# Designing a nanobody against a PIN family toxin

The target is a putative PIN family toxin component of a toxin-antitoxin system from Bacteroidota, possibly just one domain of the protein.

Target sequence: MIKLETKPLKMDLQKRSLIKFSMKRKRIIFDTNALISAFLLKKSVSSLAFDSALMKGEIITSEVIHKEFVTVFFRNKFDNYVTFANRLELVESLESQLLFWPENLIKPLQICRDPHDDIYLELAVASHAFCIVTGDRDLLSIDPFYETRIVTASDFLSLF

Starting nanobody (VHH): QVQLVESGGGLVQAGDSLRVSCAGSGFVSSIILMGWFRQAPGKEREFVASIDRDGIIEYADSVRGRFTISRDNAESMMYLQMNSLKPEDTAVYYCAALLLVQVSGNQYRLRAYWGQGTQVTVSS

Co-folded model of the target and the binder:
């Protein structure tokens, strides 16, 4: 059993119920590094962006994106910031809060030279996402991508 | 059902070498990371070494250059070669695996699995 110290997703039952039943809430995608930054730096712009997205919108992911995130998040270099045990708790909390878009509804695209960037764009198209939150300059250079904005955490807070 | 079983622990003298093994079974899921942790009496469990699904290997500073982690091609066996052992290395050594486990249909979620541990004792 994972021991809980602090959950990064500090939402009460009322807020969680509203998110579950919202059919018109804006869908927000975080890239792997933006999501990791939100958990490493609790009072950062990334952390505020993540909290705002949970409260006012719906944070979405895919199985492919989640696999990438957990692979990176459990590298030992993060142990000085968040212990192994606490990272397990954070992922468990994330898995209960995030909306996993069905993989069969996500179609492959050949947009970026780096296929790792394509996974976010593919989810954005499939889900009609409002935005992708990222610090990746290659992704940021594509903004706007169809109906989806691609923004930094700082710009997300102004936009949302 | 996922199981991890350590073996190869024992009593050795300072300066000796020892190899511990971890046998995994029931892996029907994606391996994110496999690693070794250790716990000395009265202390918290600490990281020793790991290898992730991309093949990236990491070591704790206290063992770097003395310990070598390896994994076979099937990724169901993991080894820790421990050289130049010191009394400070005395601990129970635990094998750990992080897997993305199928919970329904094409949905996968992260689970951690631990072995029961193998005792390594290094006398001065």
């Amino acid at each position: 059993m994972i021991k809980l110290e602090t959950k990064p997703l500090k939402m009460d039952l009322q807020k969680r119920s509203l998110i579950k039943f919202s059919m018109k809430r804006k869908r927000i995608i975080f890239d792997t590094n933006a999501l990791i930054s939100a958990f490493l730096l609790k009072k950062s712009v990334s952390s505020l962006a993540f909290d705002s997205a949970l409260m006012k919108g719906e944070i979405i992911t895919s199985e492919v994106i989640h696999k990438e995130f957990v692979t990176v998040f459990f590298r030992n270099k993060f142990d000085n910031y968040v212990t192994f045990a606490n990272r397990l708790e954070l992922v468990e909390s994330l898995e209960s809060q995030l909306l996993f878009w069905p993989e069969n509804l996500i179609k492959p695209l050949q947009i970026c030279r780096d296929p790792h960037d394509d996974i976010y764009l593919e989810l954005a198209v499939a889900s009609h996402a409002f935005c992708i939150v990222t610090g990746d300059r290659d992704l940021l250079s594509i903004d706007p991508f169809y109906e989806t904005r691609i923004v930094t955490a700082s710009d997300f807070l102004s936009l949302f | 059902q996922v199981q991890l079983v350590e073996s190869g622990g024992g009593l050795v003298q300072a300066g000796d070498s020892l190899r511990v093994s971890c046998a995994g079974s029931g892996f029907v899921s994606s391996i994110i990371l496999m690693g070794w942790f250790r716990q000395a009496p009265g202390k918290e469990r600490e990281f020793v070494a790991s290898i992730d699904r991309d093949g990236i290997i990491e070591y704790a500073d206290s063992v770097r250059g003395r310990f070598t982690i390896s994994r076979d091609n099937a990724e169901s066996m993991m080894y820790l070669q421990m050289n130049s052992l010191k009394p400070e290395d005395t601990a129970v050594y635990y094998c750990a695996a992080l897997l993305l486990v199928q919970v329904s249909g094409n949905q996968y979620r992260l689970r951690a699995y631990w072995g029961q541990g193998t005792q390594v004792t290094v006398s001065s």

The site spans helices and loops, with the target's hydrophobic Val70, Phe74, Phe84, Leu88 and Val91 lying among its charged Glu63, Lys67, Arg75 and Glu95. Numbering runs sequentially along each chain, without an antibody scheme. All structures and effects on binding here are computed, so they are informed guesses rather than measurements.

## CDR3 and CDR2 at the helices and the Arg75 loop

The binder's Leu100, in CDR3, rests against the target's Lys67 and Val70. Is L100F predicted to be an improvement or a regression in binding? A regression. The ring keeps both partners, but the binder's Ser30 and Ile32 lose their hold on these same residues. The extra bulk probably displaces CDR1.

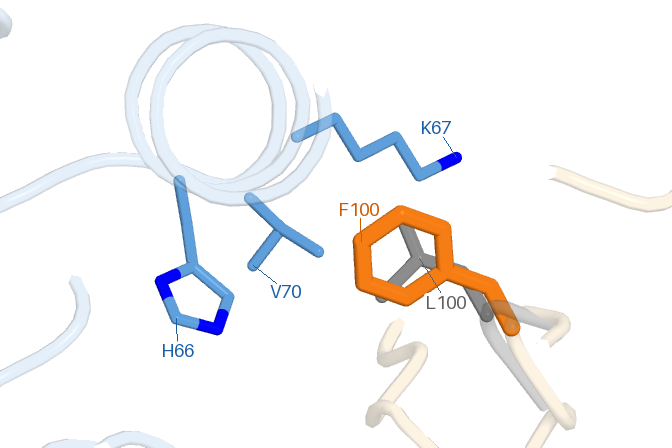
L100F beside the target's His66, Lys67 and Val70, with the old side chain gray, the new one orange and target residues blue. Here and below, any dashes link polar atoms that lie close in one sampled model; the description keeps to bonds found in a majority of the models.

The binder's Leu110, in CDR3, nestles against the target's Val70, Phe74 and Val91, while its backbone hydrogen-bonds to Glu95. Would L110D be expected to raise or lower binding? Lower it sharply. No reliable complex emerges, probably because burying a charge on this hydrophobic patch is costly.

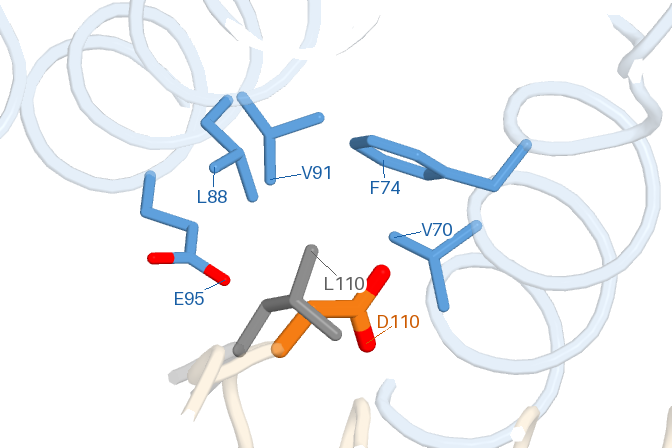
L110D laid onto the earlier pose, near the target's Val70, Phe74, Val91 and Glu95.

In CDR2, Glu58 lies against the target's Arg75 and Asn76 and hydrogen-bonds to the Asn76 backbone. How does E58D affect the predicted favourability of binding? It goes up. Aspartate lets go of Arg75 but keeps its hold on Asn76. A shorter side chain may make the same hydrogen bond while giving up less freedom of movement. E58D is carried forward.

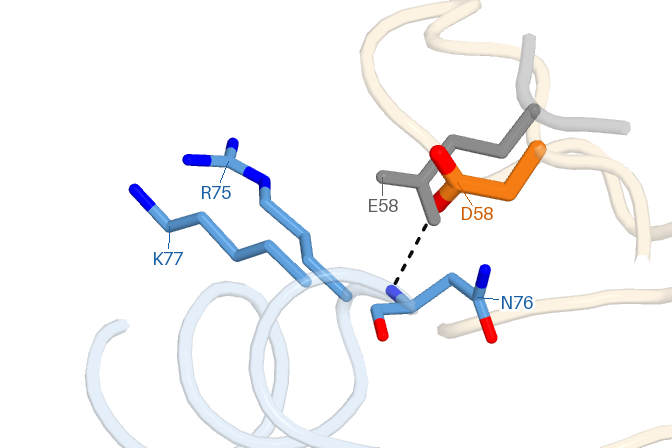
E58D beside the target's Arg75, Asn76 and Lys77.

With Asp58 in place, the binder's Leu100 still meets the target's Lys67 and Val70. Does L100F gain or lose predicted affinity on this background? It loses a great deal. The ring also reaches His66, but the binder's Ile32, Leu33 and Arg53 slip off Val70, Phe74 and Lys67 respectively. Again, bulk seems to come at the neighbours' expense.

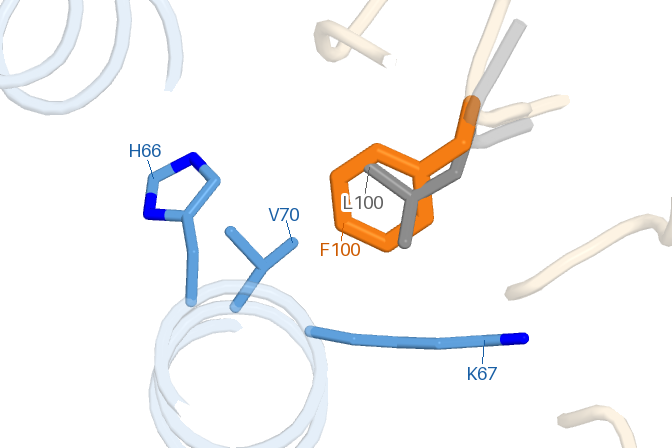
L100F with the target's His66, Lys67 and Val70.

L100E puts an acid in place of that same leucine, next to the target's Lys67 and Val70. Is its modelled binding an improvement or a regression over the best design so far? A large regression, with no dependable binding arrangement. Although Lys67 offers an opposite charge, the position probably needs a nonpolar surface against Val70 and the lysine's hydrocarbon stem.

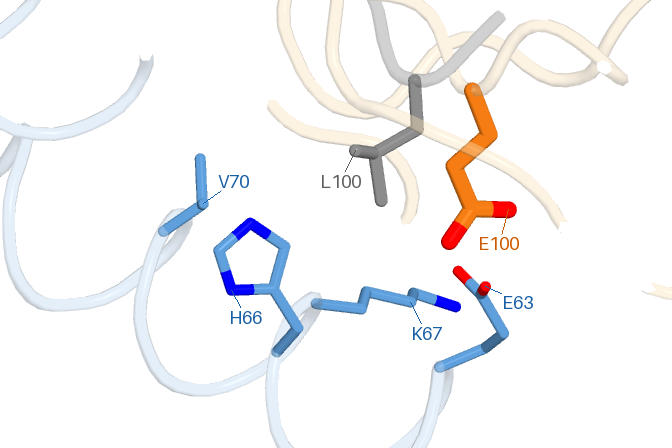
L100E among the target's Glu63, His66, Lys67 and Val70.

The binder's Asp58 touches the target's Asn76 and hydrogen-bonds to its backbone. Should we expect D58F to raise or lower binding? Lower it greatly, and the mutant cannot be placed with confidence. Phenylalanine cannot supply the hydrogen bond that both acids make, and its ring may crowd the loop.

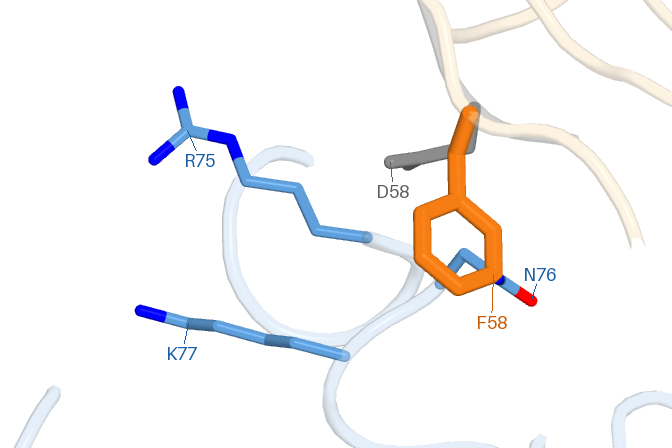
D58F laid onto the earlier pose, beside the target's Arg75, Asn76 and Lys77.

The binder's Leu110 sits on the target's Val70, Phe74 and Val91. What does L110F do to the computed favourability of binding? It falls steeply, leaving no trustworthy pose. Taken with the aspartate mutant, this suggests a pocket that selects for shape as well as hydrophobicity.

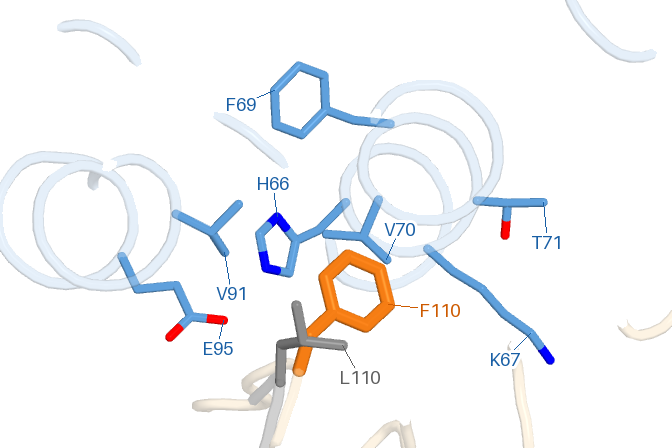
L110F laid onto the earlier pose, with target residues including Phe69, Val70, Val91 and Glu95.

## CDR3 near the target's aromatic residues

The binder's Tyr108 hydrogen-bonds through its backbone to the target's Glu63. Is the Y108F mutant predicted to gain or lose affinity? It gains. The ring now lies against the target's Glu63 and Phe100, and the binder's Ser30 and Ile32 settle against Lys67. The binder's Arg53 no longer holds its charge close to that lysine, while Arg109 gives up a salt bridge to Glu63.

Removing the hydroxyl may let the ring pack more closely, with the gains outweighing the lost polar bonds. Y108F joins E58D in the best design so far.

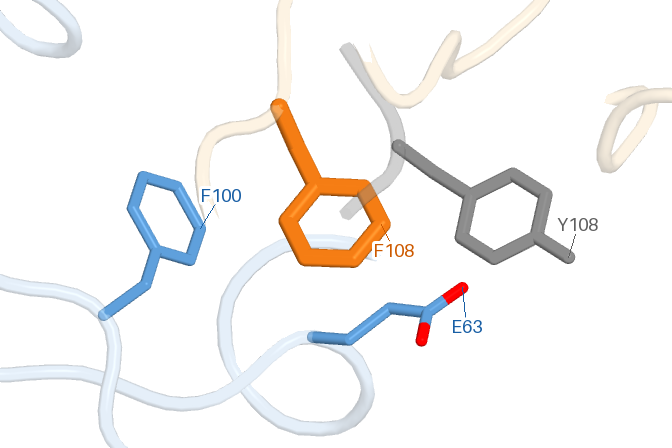
Y108F with the target's Glu63 and Phe100.

The binder's Leu98 contacts the target's Phe74 and Phe84. Is L98V an improvement or a regression in predicted binding? A severe regression, with no convincing complex. Valine is also hydrophobic, but is probably too short to fill the space against these rings.

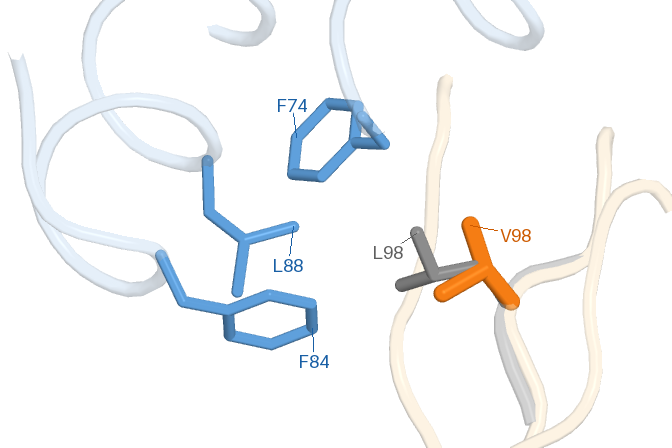
L98V laid onto the earlier pose, near the target's Phe74, Phe84 and Leu88.

## CDR2 and CDR1 along the Lys67 helix

Arg53, in CDR2, leans on the target's Lys67 and Thr71. Would R53Q be expected to raise or lower binding? Neither; it would likely leave binding about the same. Glutamine keeps both contacts and adds a hydrogen bond to Thr71, while the binder's Asn106 loses one to the target's Phe100 backbone. The positive charge seems dispensable, and the design retains arginine.

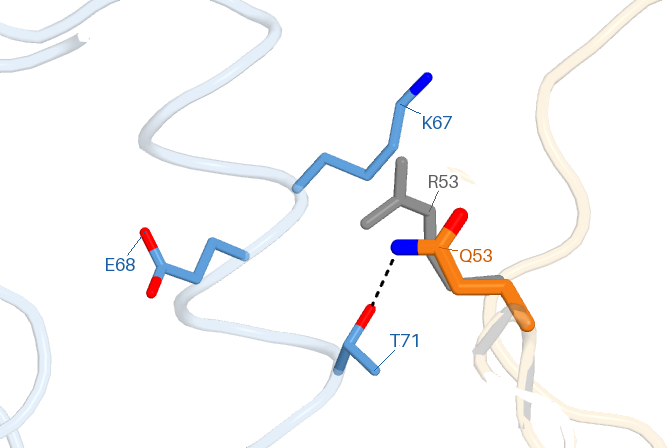
R53Q beside the target's Lys67, Glu68 and Thr71.

R53Y offers the target's Lys67 and Thr71 an aromatic ring in place of that arginine. How is the modelled favourability of binding affected? It is essentially unaffected. Tyrosine touches both residues, though the binder's Ile32 leaves Lys67 and the same Asn106 bond is lost. There appears to be room for a ring, but no reward.

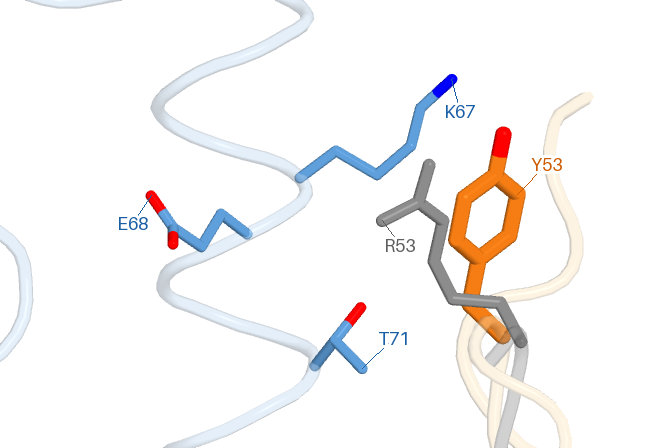
R53Y beside the target's Lys67, Glu68 and Thr71.

R53I swaps the arginine on the target's Lys67 and Thr71 for a shorter, branched side chain. Does this mutant gain or lose predicted affinity? Neither. Isoleucine reaches only Thr71, and the losses elsewhere match those seen with tyrosine. Such tolerance suggests that position 53 contributes little, and Arg53 stays.

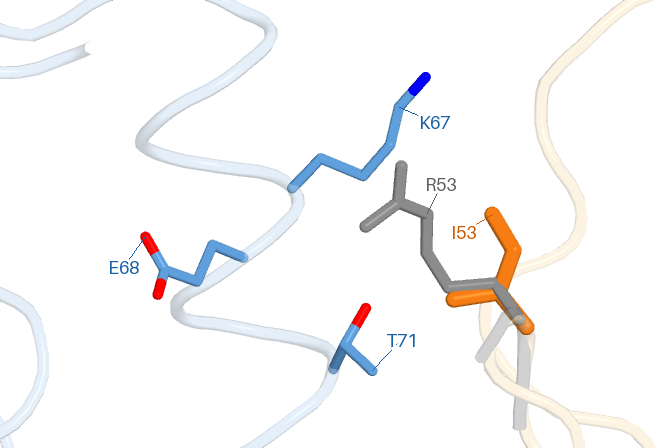
R53I beside the target's Lys67, Glu68 and Thr71.

Leu33, in CDR1, now only grazes the target's Phe74. Is L33V predicted to be an improvement or a regression in binding? A large regression. Valine makes no lasting target contact, the binder's Ser30 stops packing against Lys67, and Asp58 and Asn106 each lose a bond to the target's backbone. Leucine's faint contact does not explain so large an effect; it may instead support the binder's own loops.

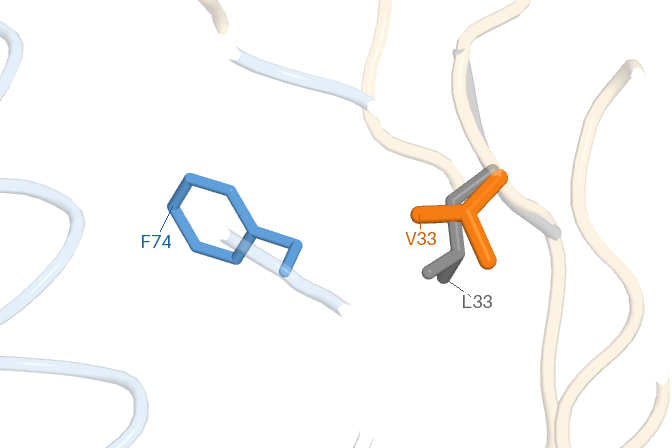
L33V near the target's Phe74.

## CDR3 from the Trp101 loop to Glu95

The binder's Asn106 hydrogen-bonds to the backbone of the target's Phe100 and Trp101 and touches Pro102. Is N106V expected to raise or lower binding? Neither. Valine rests against the target's Phe100 and Pro102, so nonpolar contact may make up for the missing hydrogen bonds. The substitution is not carried forward.

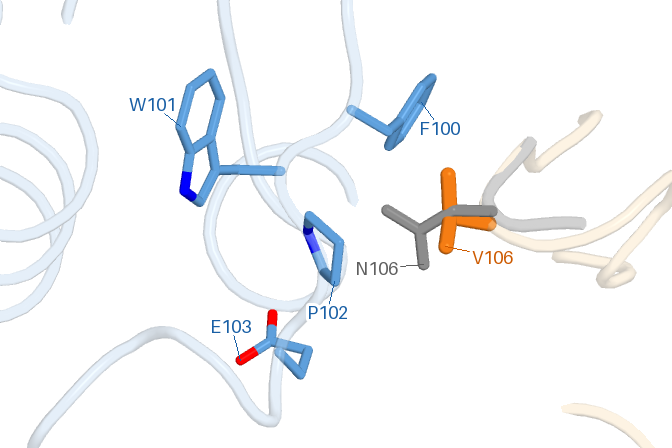
N106V beside the target's Phe100, Trp101, Pro102 and Glu103.

With Phe108 nearby, the binder's Leu110 still occupies the target's Val70, Phe74 and Val91 patch. How does L110F affect the predicted favourability of binding now? It goes far down, and again no reliable complex forms. The poor fit of the ring seems to belong to the pocket itself, whichever residue sits at 108.

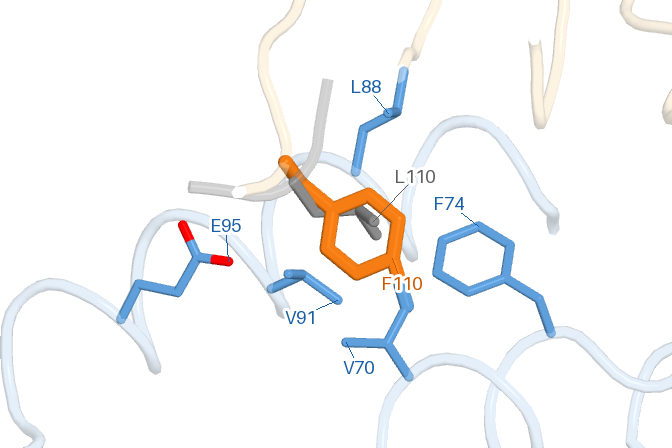
L110F with the target's Val70, Phe74, Leu88, Val91 and Glu95.

N106D turns the binder's amide on the target's Phe100–Pro102 loop into an acid. Does the mutant gain or lose modelled affinity? It loses heavily. Aspartate leaves the loop and merely brushes the target's Glu63, the binder's Ser30 and Ile32 stop packing against Lys67, and Arg53 brings its like charge back toward that lysine.

Since valine is tolerated, lost hydrogen bonds alone are an unlikely cause. More probably, a negative charge is unwelcome near the target's backbone carbonyls and acidic residues.

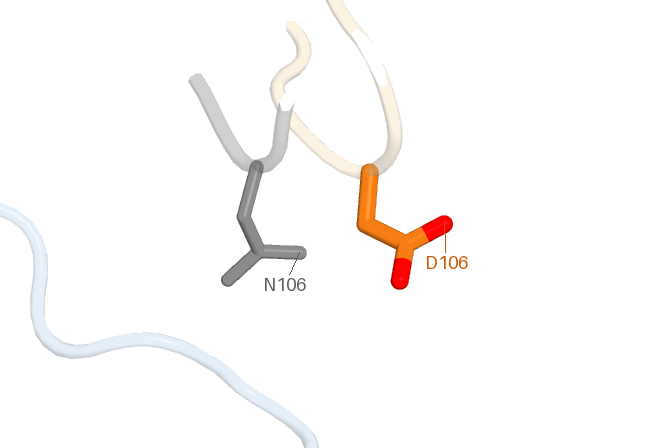
N106D with the old binder laid onto the new pose, where no target residue is close enough to be drawn.

The binder's Arg109 lies along the target's Glu95. Is R109N an improvement or a regression in predicted binding? A large regression. Asparagine scarcely reaches Glu95. The binder's Gln107 picks up contacts with the target's Glu95 and Phe100, but Asn106 loses a hydrogen bond and Phe47 leaves Asn76. Arginine's length and positive charge probably both suit this acidic spot.

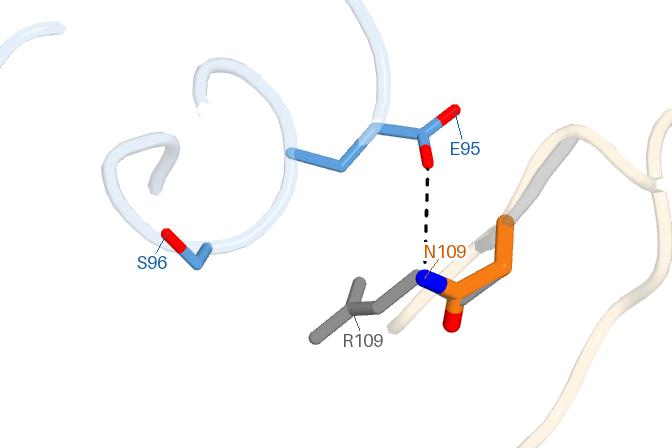
R109N beside the target's Glu95 and Ser96.

## The whole interface

The best design overall is E58D/Y108F. It is predicted to bind far better than the starting nanobody, with a confidently modelled interface.

Final sequence: QVQLVESGGGLVQAGDSLRVSCAGSGFVSSIILMGWFRQAPGKEREFVASIDRDGIIDYADSVRGRFTISRDNAESMMYLQMNSLKPEDTAVYYCAALLLVQVSGNQFRLRAYWGQGTQVTVSS

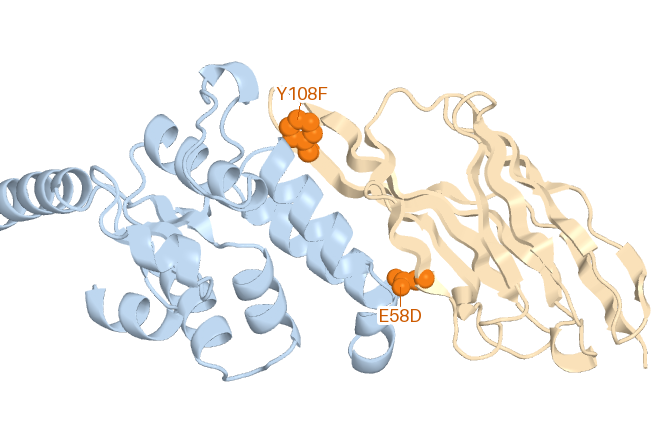
The final complex, with the target pale blue, the binder pale orange and the E58D/Y108F side chains as orange spheres.

The predictions favor a closely fitted hydrophobic core: binder Leu110 on the target's Val70, Phe74 and Val91, binder Leu98 on Phe74 and Phe84, and binder Leu100 beside His66 and Lys67. The binder's Leu33 also seems to matter, despite little direct contact.

Around this core, they favor a short acid at binder position 58 for the target's Asn76 backbone, phenylalanine at 108 against the target's Glu63 and Phe100, and arginine at 109 along Glu95. Binder position 53 accepts varied side chains, and 106 takes either of the neutral residues asparagine and valine. The binder's Asp52 and Asp54 form salt bridges with Arg75, and its framework Phe37 and Trp114 cover Phe84, though these positions are untested.

In the binder, the predictions argue against acids at 100, 106 and 110, phenylalanine at 58, 100 and 110, and shorter side chains at 33, 98 and 109.